# An antibody against an aphid THAP domain

A glutamate stands out from a helix of the target, and the starting antibody greets it with both a salt bridge and a hydrogen bond. The target is a THAP-type domain-containing protein from the aphid Macrosiphum euphorbiae, and the binder is an antibody Fv. Every complex here is a model, and every outcome is a prediction drawn from those models, not a measurement.

Target sequence: MPSNNCAVIGCDTKYTDKHIIRHRFPKDEETCGVWVQKSGNNNLLNKSPLQIFNYYIICEKHFDASCSTPGFKKLIRGSIPTLNLPGYSSGYSLAKKKKSN

Starting antibody: VH: QVQLVQSGAEVKKPGSSVKVSCKASGGSISRHYTSWVRQAPGQGLEWMGGIVPKYDILNYAQKFQGRVTITADESTSTAYMELSSLRSEDTAVYYCARSPRLRYGREFFDIWGQGTMVTVSS VL: DIQMTQSPSTLSASVGDRVTITCRASQSISNLLAWYQQKPGKAPKLLIYKASTLQSGVPSRFSGSGSGTEFTLTISSLQPDDFATYYCQQEGRIGLTFGGGTKVEIK

In silico complex, binder last:
Amino acid sequence: MPSNNCAVIGCDTKYTDKHIIRHRFPKDEETCGVWVQKSGNNNLLNKSPLQIFNYYIICEKHFDASCSTPGFKKLIRGSIPTLNLPGYSSGYSLAKKKKSN
Amino acid sequence: QVQLVQSGAEVKKPGSSVKVSCKASGGSISRHYTSWVRQAPGQGLEWMGGIVPKYDILNYAQKFQGRVTITADESTSTAYMELSSLRSEDTAVYYCARSPRLRYGREFFDIWGQGTMVTVSS
Amino acid sequence: DIQMTQSPSTLSASVGDRVTITCRASQSISNLLAWYQQKPGKAPKLLIYKASTLQSGVPSRFSGSGSGTEFTLTISSLQPDDFATYYCQQEGRIGLTFGGGTKVEIK
């Protein structure tokens, strides 16, 4: 049974926020690893993708609107969290990511 | 076989900056964790930071936060490390190293560049 | 950060000796530990990952064991090619750290 608490470090989503959409981690090893990295959550470092899928979520506030299909509460396959994440270092260019829009 | 080929040795003055390149020949860096590791003469290995370009993953060791900048150009399969405000204690060999395709909890480096000697002297 | 304490710092041994190097983590890292060999003037070479999995092309005289906080690298019968410095590394995502190294020298 997954936790209602968001795995992203610093997220203020409360377990009582019943209207917020919560997404399970993907089972795919690579994409799961991306979500773990983006979460900044050291508690996930020694868990398998299946353990993380079964017990942890990231709430919708961390995904760009383009990651969701219109009218559905599901993420597009391969979506990764990009919003309201614990610290980025200032050295990485984001310009390449915006070309895909 | 993938090889990591680094730029040549550099001699720098204190207070200046250095930018070292690391080109992945025969492969891509887009989905791999590429790290920078330095080694001062006679000393051990020290991780500085790493990047996974496709996913905008960028991590720095706390010791280097504010002085190191790691970037990548996916079109040329090249990672870069720039270290600013150089001091004599930054004299070291700087390695780039690559992990297998990204997997949580498995940041080990199976491919290493040849190293770039950076000497900081007045 | 997880501190990695490696011992001994220097080890003198003869060809044919069994060599054991230890690495201790400041907190449990499960099996997320790698071992590297480095010769003078060369980049490190991966020997072992996930504490005990031998990297392709590494001779079977090398083995790793341990989990949690205590780990060992063993060379069952030291060969001339094995005189080098060895490093452990915890495989975590953030704050990757290496042990201080163990130099294996000719006795």

Numbering runs sequentially along each chain. That glutamate is target E30, met by heavy-chain R101 and Y55. Each step alters the best design so far and is judged against it.

## Around the CDR-H2 loop

Step 1. Heavy-chain D56 has a backbone hydrogen bond with target K38 and lies against Y92, L94 and K97 in the target's tail. What does D56→H do?

Prediction: The substitution is tolerated, with no gain, so the starting design stays. The binder shifts and histidine only grazes K38, suggesting that the tail contacts contribute little.

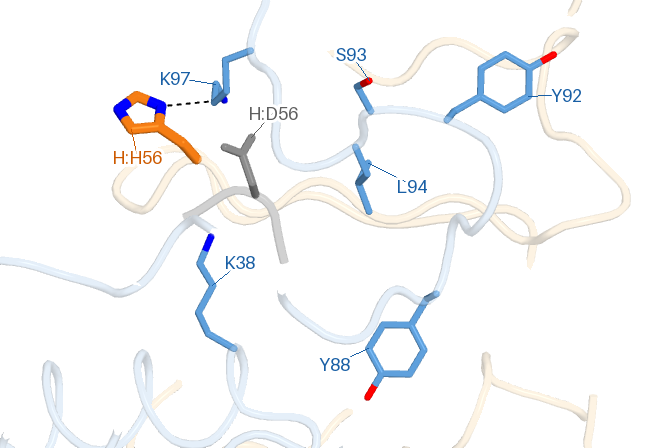
Heavy-chain D56→H near target K38, Y92, L94 and K97, with the old side chain gray, the new one orange and target residues blue. Throughout, dashed lines are the polar contacts of just the one model drawn; the text follows the consensus of the predictions, so the two can differ.

Step 2. Suppose the same aspartate, beside target K38 and the tail, becomes hydrophobic. How does heavy-chain D56→L fare?

Prediction: It ranks about the same and is set aside. Leucine keeps the backbone bond with K38 and touches Y92 and L94. The negative charge appears dispensable, despite the nearby lysines.

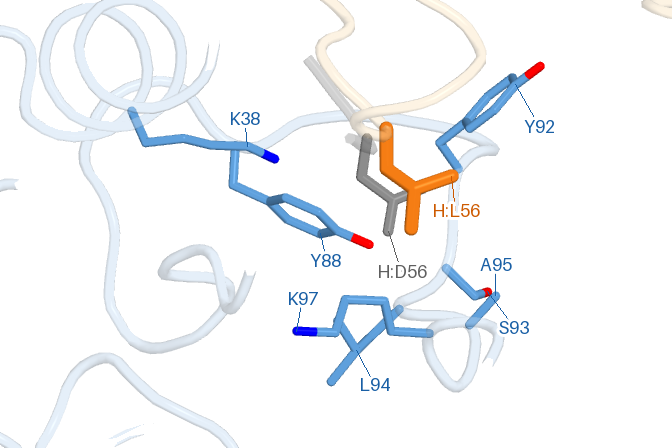
Heavy-chain D56→L beside target K38, Y92, L94 and K97.

Step 3. Heavy-chain Y55 hydrogen-bonds to target E30, rests on E30 and V34, and has a backbone bond with K38. What happens when Y55→F removes its hydroxyl?

Prediction: The change is harmless but no improvement, and tyrosine stays. In a shifted pose, phenylalanine loses the E30 hydrogen bond and retains the rest. The ring probably matters more than the hydroxyl.

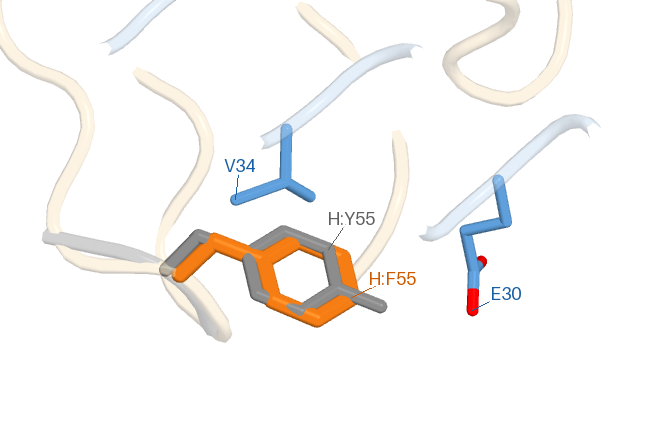
Heavy-chain Y55→F by target E30 and V34, with the old binder overlaid on the new pose.

Step 4. Heavy-chain L58 leans on G91 and Y92 of the target's tail. How does the polar substitution L58→N compare?

Prediction: Affinity is expected to be essentially unchanged, and leucine remains. The pose moves, leaving asparagine just brushing target Y88. Again, contact with the tail seems easy to give up.

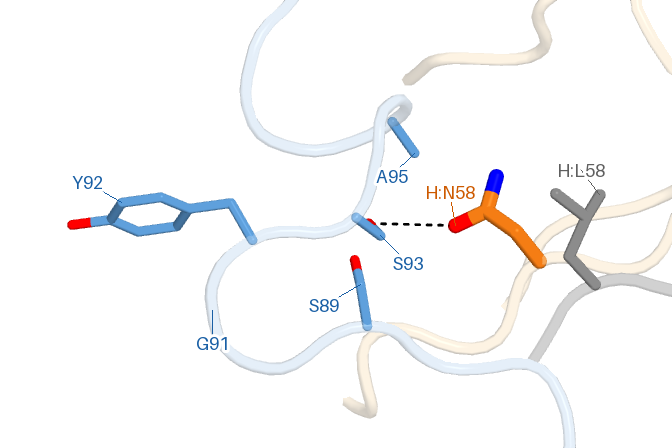
Heavy-chain L58→N near target S89, G91, Y92 and A95.

Step 5. Heavy-chain Y55 covers target E30 and V34, while heavy-chain G105 in CDR-H3 lightly touches target L45. What follows from Y55→K/G105→S?

Prediction: The pair is severely damaging and is discarded. No reliable pose emerges, so there are no new contacts to interpret. Lysine may be a poor replacement for a ring over V34, or serine may disturb a turn that needs glycine; this step cannot separate the two.

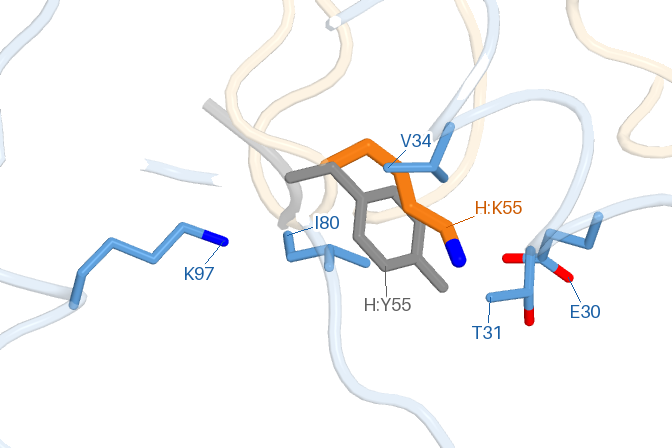
Heavy-chain Y55→K near target E30, V34 and I80, with the variant placed on the earlier design's pose.

Step 6. Return to heavy-chain D56, against target K38 and the tail. What comes of D56→N, similar in shape but uncharged?

Prediction: It ranks level with the start and is not kept. As the binder shifts, asparagine skims target K38 and L94, and heavy-chain R101 settles against E30. With histidine, leucine and asparagine all accepted, this position looks permissive.

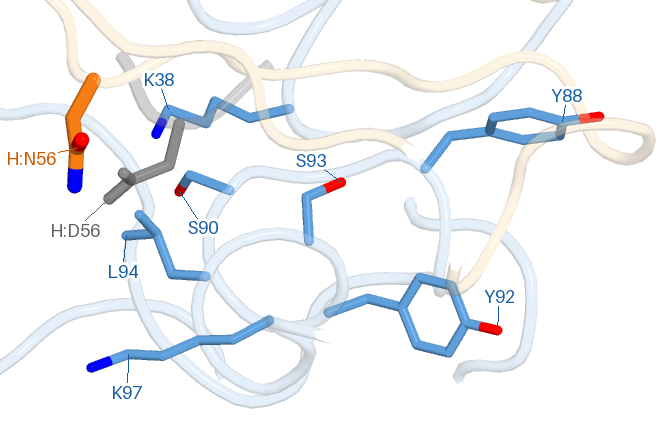
Heavy-chain D56→N near target K38, Y92, L94 and K97.

Step 7. Heavy-chain P53 makes only glancing contact with target K97. What is the effect of P53→E, an acid near that lysine?

Prediction: It is neither helpful nor harmful, and proline stays. The pose changes and glutamate finds no lasting partner. Being near an opposite charge does not guarantee a salt bridge.

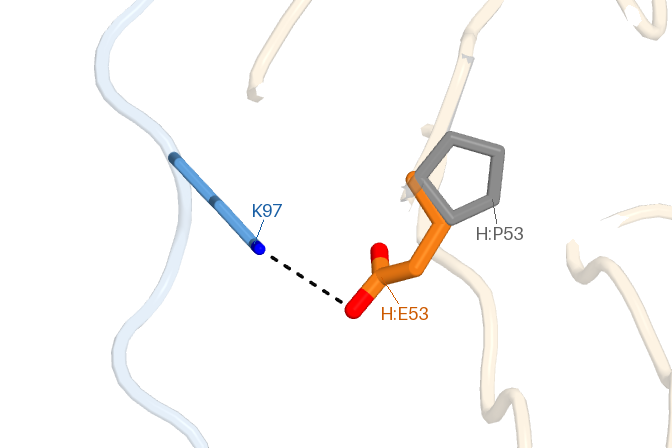
Heavy-chain P53→E near target K97, with the old binder superimposed on the new pose.

## CDR-H3 and the neighboring loops

Step 8. Heavy-chain L58 touches target G91 and Y92, and heavy-chain R103 forms a salt bridge with target E29. Where does L58→I/R103→A rank?

Prediction: It ranks better, and both substitutions are carried forward. In the shifted complex, I58 contacts target A95 and pairs with its backbone, while heavy-chain Y60 pairs with the backbone of target S93. Alanine gives up the salt bridge and sits lightly by target E30, G33 and V34. The backbone pairing may help, or a smaller side chain may ease the fit against the helix, but neither substitution is tested alone.

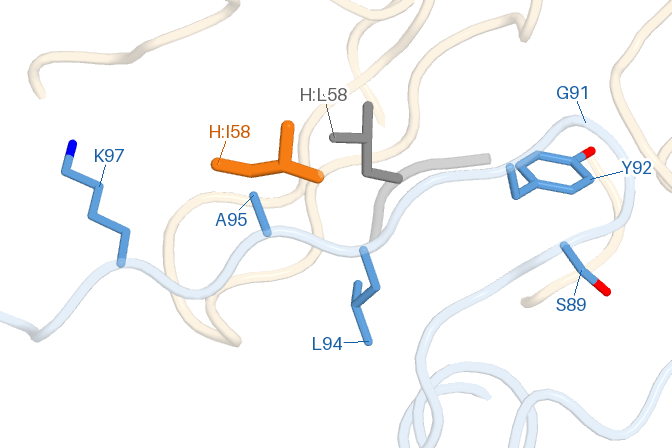
Heavy-chain L58→I alongside target G91, Y92, L94 and A95.

Step 9. Light-chain R93, in CDR-L3, now only brushes target N42 and L45. What does shortening it with R93→S bring?

Prediction: The variant is a better predicted binder and becomes the best design so far. Serine touches the same residues just as lightly, but the binder repositions. Heavy-chain I57 reaches target K38, heavy-chain N59 hydrogen-bonds to Q37, and heavy-chain Y104 meets C32, while the tail contacts of I58 and Y60 disappear. Removing a long, charged side chain plausibly lets the antibody seat better on the helix.

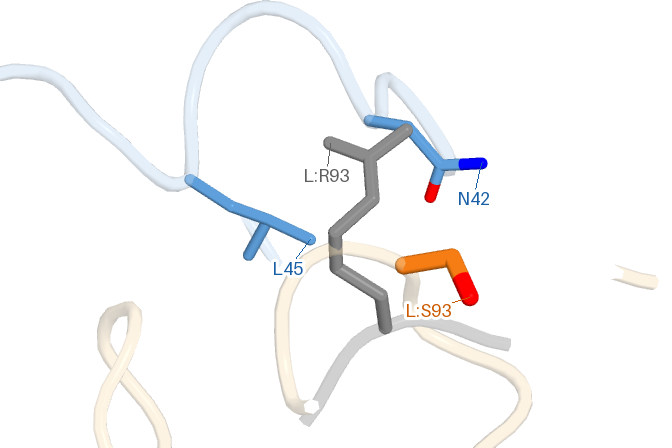
Light-chain R93→S next to target N42 and L45.

Step 10. Heavy-chain Y104 lies across target C32, G33, V36, K47, S48 and P49, and hydrogen-bonds to the K47 backbone. How does Y104→D fare?

Prediction: It is expected to reduce affinity greatly, and is dropped. The pose shifts and aspartate holds no stable contact. This patch is largely nonpolar, so a charged group would probably shed its water there for little return.

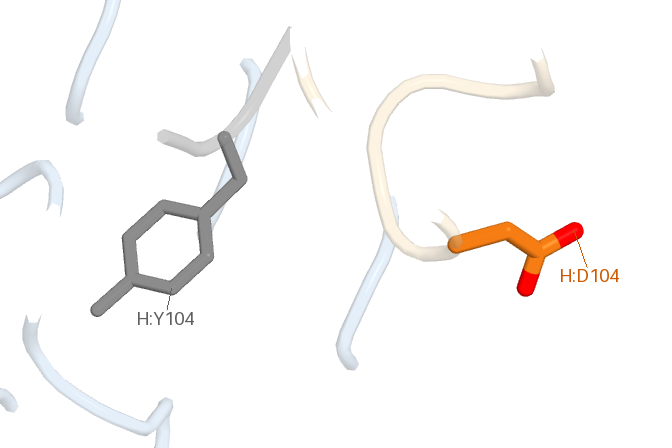
Heavy-chain Y104→D, with the old binder overlaid on the new pose and no target residue close enough to draw.

Step 11. The same tyrosine spans the target from C32 to P49 and bonds to the K47 backbone. What about heavy-chain Y104→P, a small ring with no hydroxyl?

Prediction: Proline is advantageous and joins the best design so far. It loses target K47 and S48 but nestles against C32, G33, V36, P49 and I52. Heavy-chain G105 gains a backbone-to-backbone hydrogen bond with target L45, and heavy-chain R31 contacts E30. Taken with aspartate, this suggests a patch that wants nonpolar contact more than bulk; proline may also steady the loop.

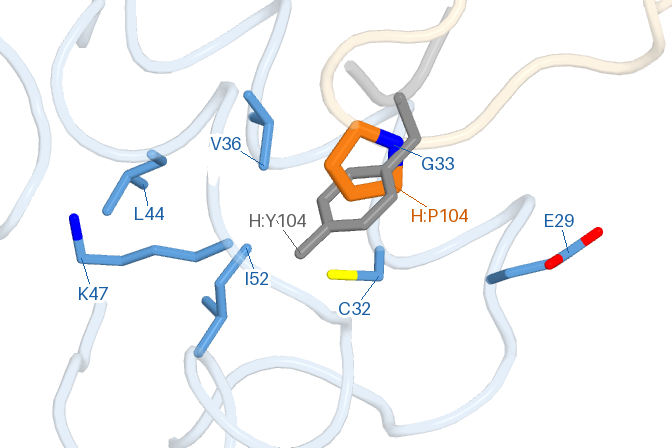
Heavy-chain Y104→P among target C32, G33, V36, K47 and I52.

Step 12. Heavy-chain P53 now has no persistent contact with the target. Does P53→A, which frees its backbone, make a difference?

Prediction: The ranking hardly moves, so proline is retained. Alanine also stays clear of the target. Like glutamate earlier, it suggests that this position has little say in binding.

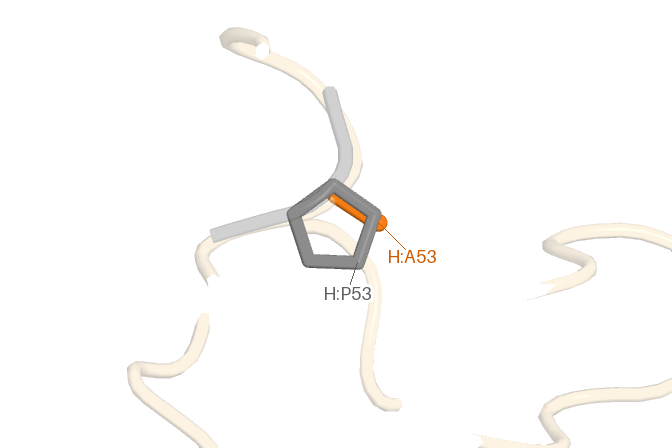
Heavy-chain P53→A, with no target residue near enough to show.

## The surface around target Q37 and L45

Step 13. Heavy-chain Y33 grazes target Q37, and light-chain L32 rests on target L45 and N46. What results from heavy-chain Y33→L/light-chain L32→Y?

Prediction: This is a much poorer predicted binder and is not kept. The new leucine has no steady contact, and the new tyrosine keeps N46 but loses L45. In the altered pose, heavy-chain R101 meets target E30, but heavy-chain P104 leaves V36 and G105 loses its bond with L45. The larger light-chain ring may unseat CDR-H3, though either substitution could contribute.

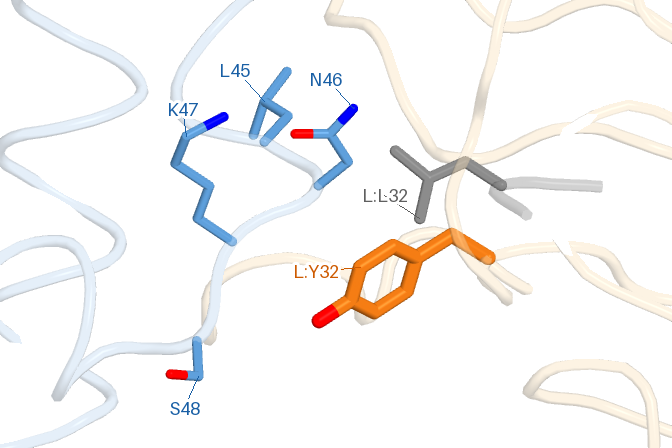
Light-chain L32→Y beside target L45, N46, K47 and S48.

Step 14. Heavy-chain E107 hydrogen-bonds to target Q37. How does the nonpolar substitution E107→M compare?

Prediction: It is tolerated without benefit, and glutamate stays. Methionine trades the Q37 bond for contact with target L45, apparently an even exchange.

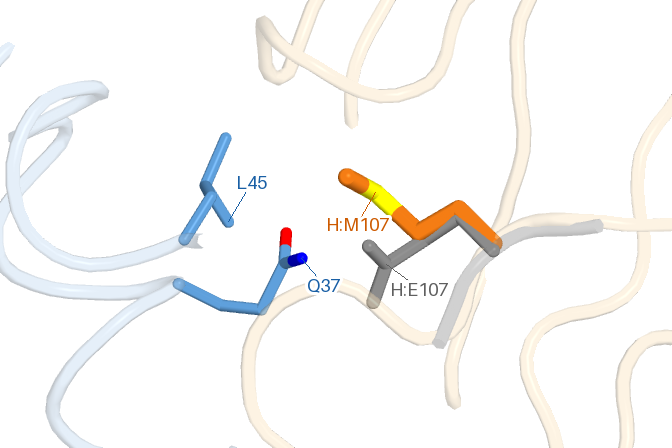
Heavy-chain E107→M near target Q37 and L45.

Step 15. Heavy-chain Y33 is in slight contact with target Q37, as light-chain E91 is with target L45. What does heavy-chain Y33→L/light-chain E91→Y do?

Prediction: The pair is harmless, adds nothing and is left behind. Leucine again makes no lasting contact, tyrosine only brushes L45, and light-chain S93 gains contact with target N42. Since Y33→L is accepted here, suspicion for step 13 falls on light-chain L32→Y, although that substitution is never tried alone.

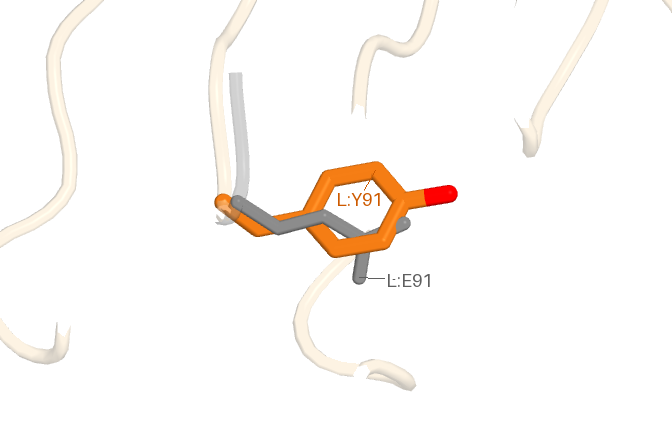
Light-chain E91→Y, with no target residue within drawing range.

Step 16. Light-chain E91 skims target L45, while light-chain I94 lies on target Q37 and G40 and has a backbone hydrogen bond with N42. How does E91→R/I94→K rank?

Prediction: It ranks worse and is not adopted. The binder shifts, arginine just reaches target Q37, N42 and L45, and lysine has no stable contact, though light-chain S93 picks up a backbone bond with N42. Losing the isoleucine's fit is a plausible cause, but the arginine or the added positive charge may share responsibility.

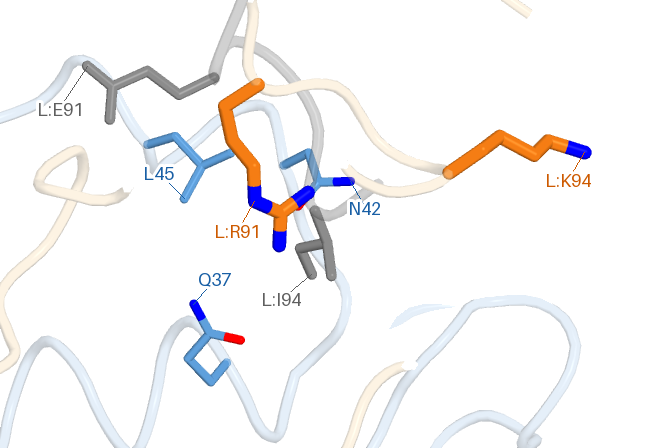
Light-chain E91→R/I94→K near target Q37, N42 and L45, with the old binder laid over the new pose.

## What the target wants

The best design overall comes from step 11. It carries heavy-chain L58→I/R103→A/Y104→P and light-chain R93→S, has a confidently modelled interface, and is predicted to bind far better than the start.

Final antibody: VH: QVQLVQSGAEVKKPGSSVKVSCKASGGSISRHYTSWVRQAPGQGLEWMGGIVPKYDIINYAQKFQGRVTITADESTSTAYMELSSLRSEDTAVYYCARSPRLAPGREFFDIWGQGTMVTVSS VL: DIQMTQSPSTLSASVGDRVTITCRASQSISNLLAWYQQKPGKAPKLLIYKASTLQSGVPSRFSGSGSGTEFTLTISSLQPDDFATYYCQQEGSIGLTFGGGTKVEIK

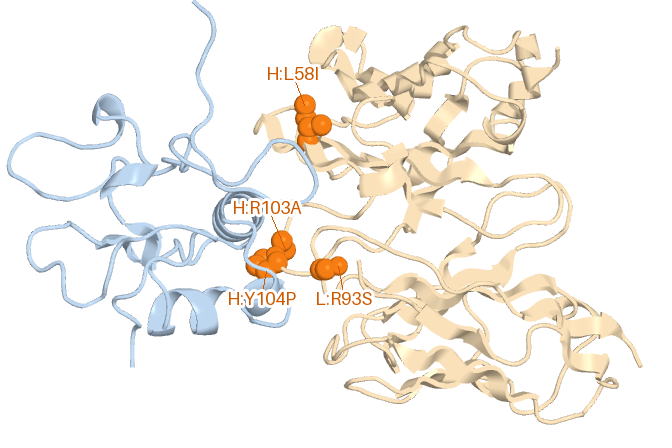
The final complex, with the target pale blue, the binder pale orange and side chains that differ from the start as orange spheres.

The predictions favor a binder centered on the target helix from E29 to K38 and the stretch around L45, with tail contacts dispensable. They favor a compact nonpolar residue, here proline, at heavy-chain 104, facing target C32, G33, V36, P49 and I52. Hydrophobic heavy-chain I57 and L102 and an aromatic ring at heavy-chain 55 cover target V34.

Polar partners complete the modelled interface. Heavy-chain R31 and R106 form salt bridges with target E30 and E29 respectively, N59 and E107 hydrogen-bond to Q37, and the G105 backbone pairs with L45. The light chain is favored with a small serine at 93, leucine at 32 against target L45 and N46, and isoleucine at 94 against Q37 and G40. Heavy-chain 53 and 56 accept varied side chains without gain.

The predictions argue most directly against aspartate at heavy-chain 104. On the less certain evidence of paired substitutions, they also discourage tyrosine at light-chain 32, lysine at heavy-chain 55 with serine at 105, and positive charges at light-chain 91 and 94 together.